Shaping a nanobody to the exposed strands of a DUF2190 protein

The site on this DUF2190 family protein, from a Chloroflexota bacterium, poses a mixed chemical problem. Its strands display leucines, valines and a phenylalanine beside aspartates and open backbone groups, so a binder has to cover greasy surface without leaving polar atoms buried and unpaired.

Target sequence: MAALSGQKTVTTAGTAEALGSVNVQGPLMVKALTTNTGLAYIGNDGAGDVASTNGLPLLAGDVVVFDWVGNLASIMVDVAVDGEGVAWIVLDL

Starting nanobody: QVQLQESGGGLVQPGGSLRLSCAASGDISIFFGVGWYRQAPGHQRELVAVKSIFGNELYTESVKGRFTISRDNARKMVYLQMNSLKPEDTAVYYCNAYSIPGLSAGGGFSNYWGQGTQVTVSS

Numbering runs sequentially along each chain, not by an antibody scheme. Both the structures and the binding changes come from a prediction model, and none is measured.

At the start, the binder's F32 in CDR1 and Y98 and F109 in CDR3 gather around target L56. In CDR2, V50, N56 and L58 surround target L59, S52 and N56 hydrogen bond to target D62, and F54 lies against target D62 and V63. Each round modifies the incumbent, the best design so far.

1. With G107Y, predicted binding is much stronger, and the variant becomes the incumbent. The glycine has no steady partner, whereas the tyrosine rests against target D67 and hydrogen bonds to it. Nearby, binder S104 and A105 gain bonds to the backbone of target D67 and V65, respectively, so the benefit probably involves this whole stretch of CDR3.

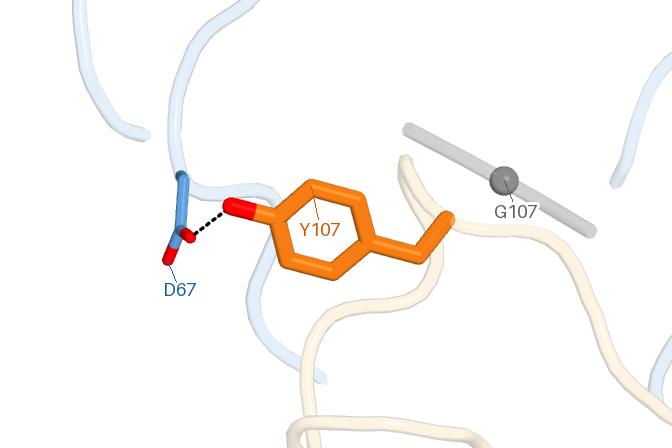
G107Y beside target D67, with the old binder laid onto the new pose, the old residue gray, the new orange and the target blue. Here and below, any dashes link polar atoms that lie close in one sampled model; the text goes by what most predictions agree on, which may be fewer bonds.

2. F54L, I100L, S104P and F109W together come out far behind in the prediction. No reliable pose emerges, so only the old contacts offer clues. Proline cannot donate the hydrogen bond that S104 makes to the target's D67 backbone, and both I100 and F109 are reshaped where they meet target L56. Any of the changes could be responsible.

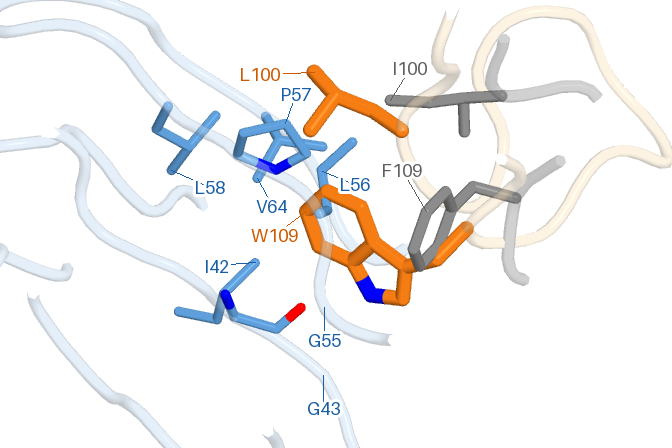
F109W and I100L laid onto the earlier pose, near target G55, L56, P57 and V64.

3. For L58I, Y98F and L103V, the predicted effect is strongly negative. The changes look conservative, yet the binder can no longer be placed with confidence. In the incumbent, L58 fits against target G38, L39 and L59, Y98 covers target L56 and P57, and L103 grazes target V65. Altered branching or the missing hydroxyl may matter, but their effects cannot be separated.

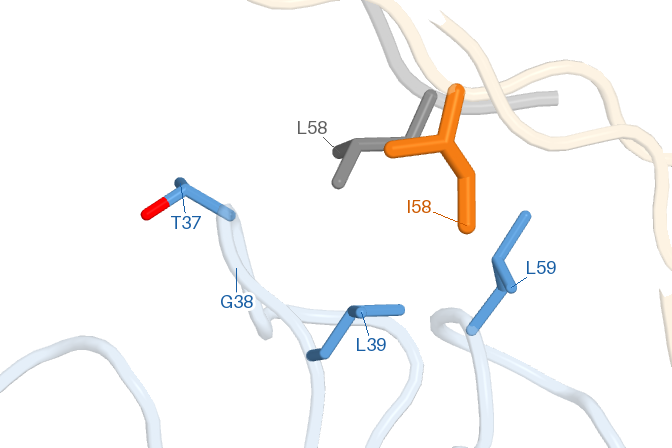
L58I laid onto the earlier pose, beside target T37, G38, L39 and L59.

4. G33L, F54Y, G102R and A105P make the modelled interaction stronger, and all are carried forward. L33 adds hydrophobic contact with target P57 and L59. Y54 keeps the ring's contacts and adds a hydrogen bond to the target's V63 backbone. P105 meets target L56, V64 and F66 but gives up the bond to target V65, which binder S104 now engages. R102 has no steady partner. Several gains are plausible, and none is isolated.

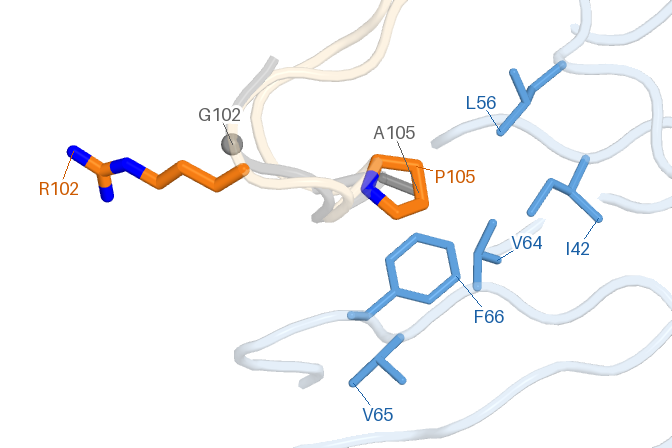
A105P and G102R with target I42, L56, V64, V65 and F66.

5. V50K, Y54L and S104N are predicted to destabilize the complex. L54 loses the bond to the target's V63 backbone, while N104 bonds to target D67 but no longer to V65. K50 puts a charge against target L39 and L59, probably an uncomfortable setting for lysine.

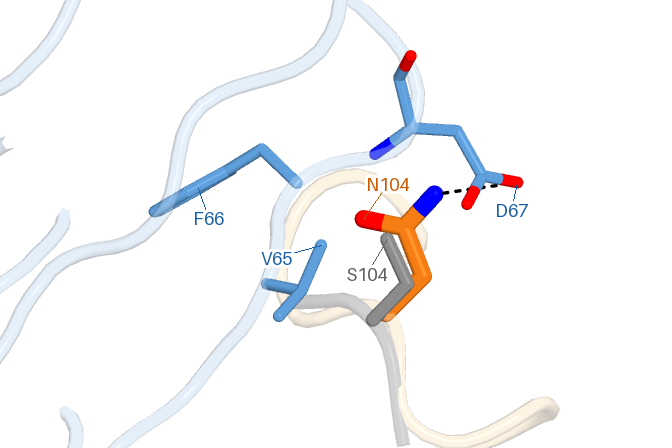
S104N alongside target V65, F66 and D67.

6. Y54F, I100V and Y107G leave predicted binding weaker. Removing the hydroxyl at 54 costs the bond to target V63, and the shorter V100 hardly reaches target L56. G107 abandons target D67, although binder R102 now forms a salt bridge there. That exchange apparently does not cover the combined losses.

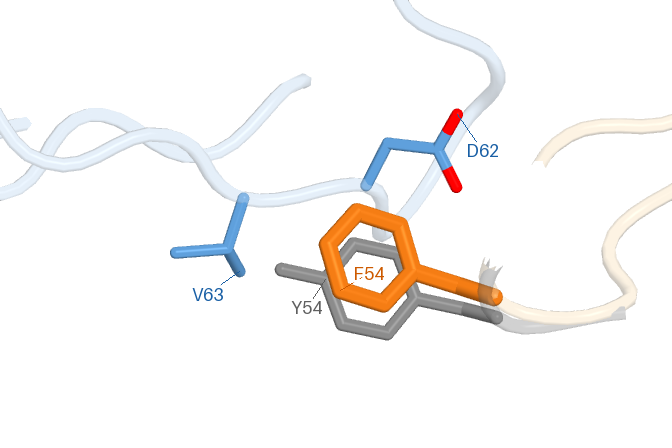
Y54F next to target D62 and V63.

7. With Y98R, G106P and N111Y, the modelled interaction gets much weaker. R98 bonds to the target's G55 backbone and still touches target P57, but leaves target L56. Positions 106 and 111 make little contact before or after. The lost ring at 98 is therefore a reasonable suspect, though proline could also distort the loop.

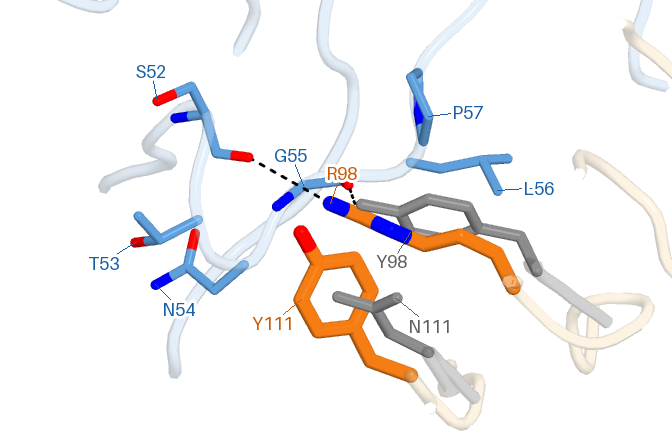
Y98R and N111Y along the target segment from S52 to P57.

8. The combination of I53S, Y54F and P101F comes out behind in the prediction. Neither 53 nor 101 has a steady partner in either form. F54 again lacks the bond to target V63, and binder S104 loses its bonds to the target backbone. The overlap with round 6 suggests that the Y54 hydroxyl is useful.

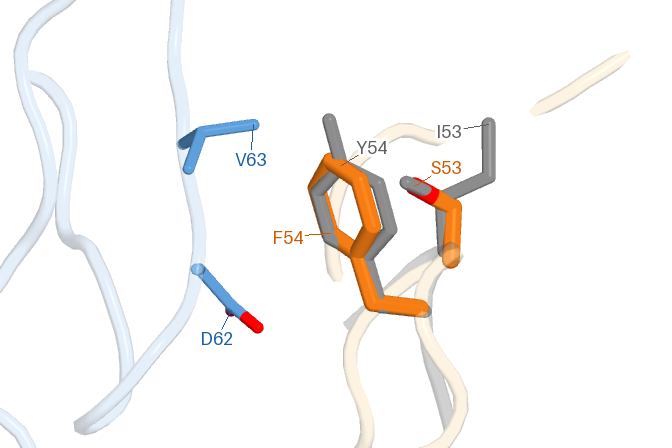
Y54F and I53S with target D62 and V63.

9. N56P alone has a large negative predicted effect. Proline still touches target L59 but cannot replace the amide's hydrogen bond to target D62, and neighbouring Y54 loses its packing against target V63. The likely cost is a missing polar partner, perhaps compounded by a constrained CDR2 backbone.

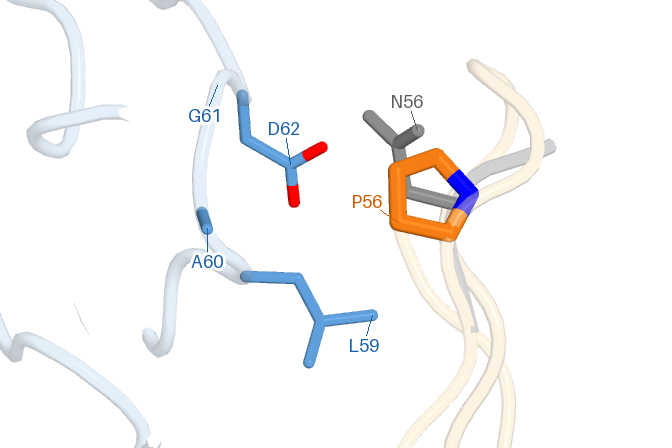
N56P beside target L59, A60, G61 and D62.

10. Y54K, N56V and Y107H are predicted to destabilize the complex severely. They replace residues that hydrogen bond to target V63, D62 and D67, respectively. Valine has no polar group to offer the aspartate, which echoes round 9, but without a dependable pose the new contacts are unknown.

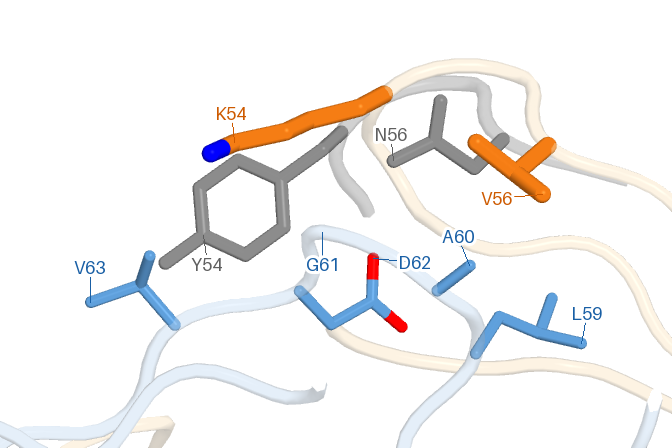
N56V and Y54K with the target stretch from L59 to V63.

11. After F32H, predicted binding is far weaker. Phenylalanine sits among target L56, L58 and V64, whereas histidine makes no lasting contact. Binder Y98 also slips off target L56, and other CDR3 contacts rearrange. A smaller, more polar ring seems poorly suited to this hydrophobic patch.

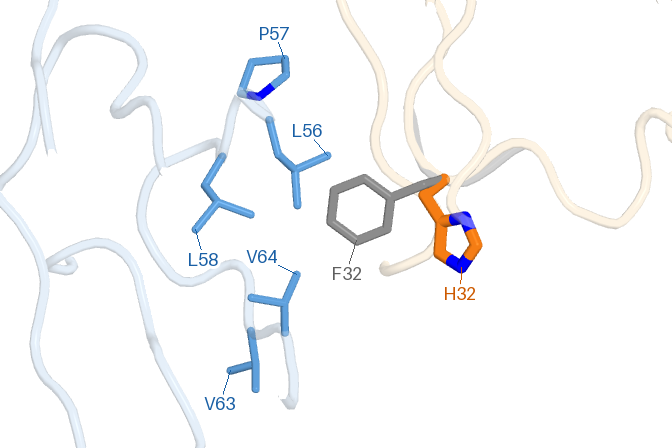
F32H with target L56, P57, L58, V63 and V64.

12. N56F, S104L and P105F weaken the modelled interaction. F105 spreads over target N44, L56, V64 and F66 and makes a backbone bond with target V65. However, F56 and L104 keep contact while losing their predecessors' hydrogen bonds, and binder Y107 leaves target D67. Extra hydrophobic bulk apparently does not repay the polar losses.

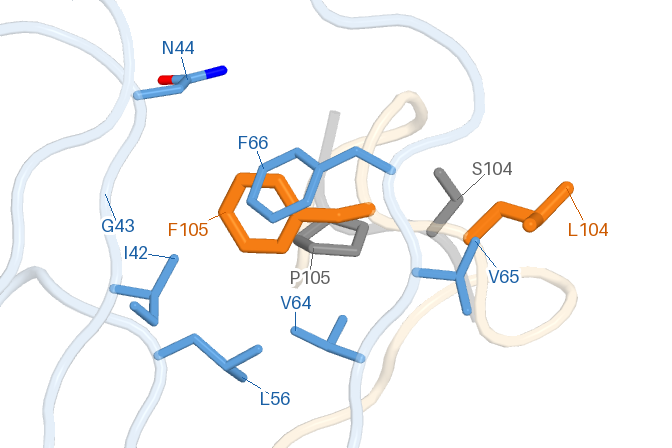
P105F and S104L near target N44, L56, V64, V65 and F66.

13. The predicted effect of L33Q, Y98E, G106E and Y107W is negative. Q33 keeps target P57 but loses target L59, and E98 brings a carboxylate against the nonpolar target L56 and P57. W107 trades target D67 for target I42, G43, N44 and F66, while E106 finds no partner. Polar groups on greasy surface are one plausible cause.

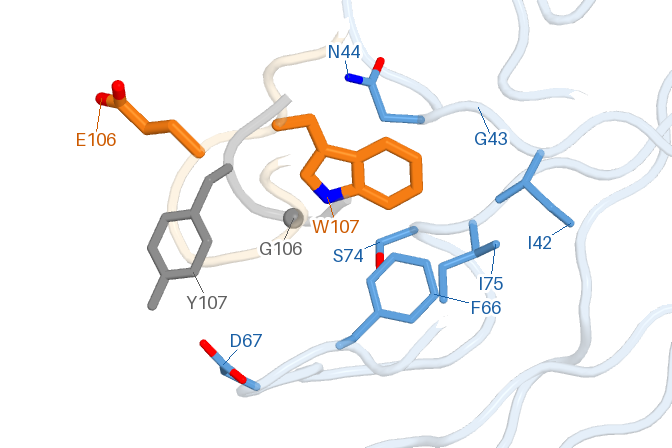
Y107W and G106E with target I42, G43, N44, F66 and D67.

14. Y98T by itself falls behind the incumbent in the prediction. Threonine retains target P57 but no longer reaches target L56. Together with the arginine and glutamate variants, this suggests that the position needs both reach and a broad, uncharged face.

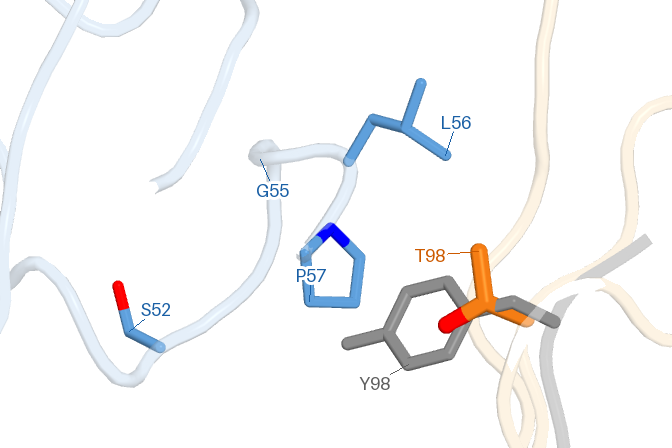
Y98T beside target S52, G55, L56 and P57.

15. F32L makes predicted binding much weaker. Leucine only brushes target L56, L58 and V64, where phenylalanine sits snugly. Read alongside histidine, this implies that neither hydrophobicity nor a ring is enough, and that the size and shape of the phenyl group matter.

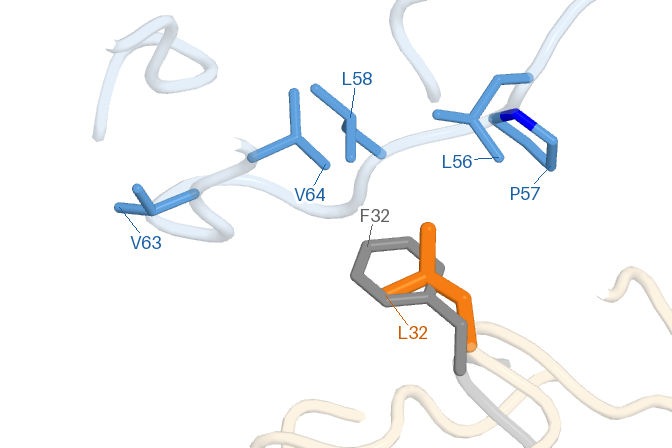
F32L with target L56, P57, L58, V63 and V64.

16. P101F, Y107G and S110Y are predicted to stabilize the complex, and the variant becomes the incumbent. None of the new residues steadily touches the target, so direct contacts do not explain the gain. As Y107 leaves target D67, binder R102 forms a salt bridge to it, and L103 settles onto target L56 and V64. Binder S104 loses its bonds to the target backbone, and P105 leaves target L56. A rearranged CDR3 is the likely explanation. Y107G and P101F each appear earlier in losing sets that include Y54F, so context probably matters.

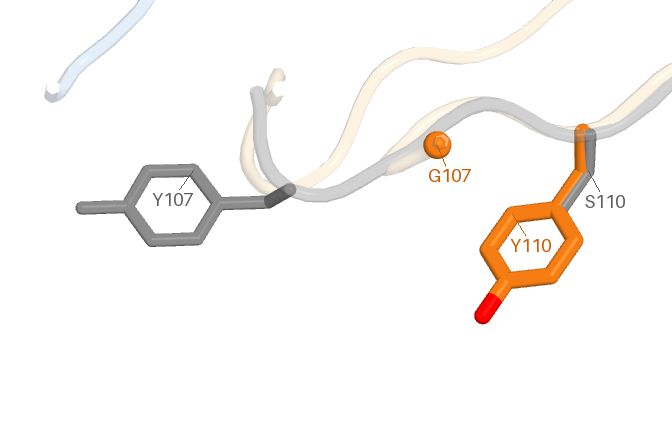
Y107G and S110Y, with the old binder laid onto the new pose and no target residue near enough to draw.

The round 16 design is the best overall, with a confidently modelled interface and much stronger predicted binding than the start. It carries G33L, F54Y, P101F, G102R, A105P and S110Y, with position 107 back at glycine.

Final sequence: QVQLQESGGGLVQPGGSLRLSCAASGDISIFFLVGWYRQAPGHQRELVAVKSIYGNELYTESVKGRFTISRDNARKMVYLQMNSLKPEDTAVYYCNAYSIFRLSPGGGFYNYWGQGTQVTVSS

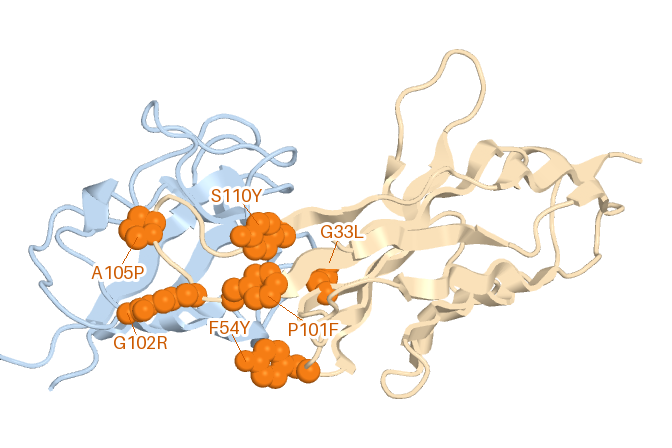
The whole final complex, with the target pale blue, the binder pale orange and side chains that differ from the start as orange spheres.

The predictions favor a binder that closely covers the target's hydrophobic strip from L56 to L59, together with its V64. The clearest preferences are phenylalanine at binder position 32 and tyrosine at 98, supported by L33, I100, L103 and F109. In CDR2, they favor nonpolar V50 and L58 around target L59, hydrogen bond donors at 52 and especially 56 for target D62, and probably tyrosine at 54 for the target's V63 backbone. CDR3 has more latitude, since target D67 can be met by a tyrosine at 107 or an arginine at 102. The changes to avoid are smaller or more polar residues at 32 and 98, proline at 56 and, less certainly, charges against the target's leucines or bulk gained at the expense of hydrogen bonds.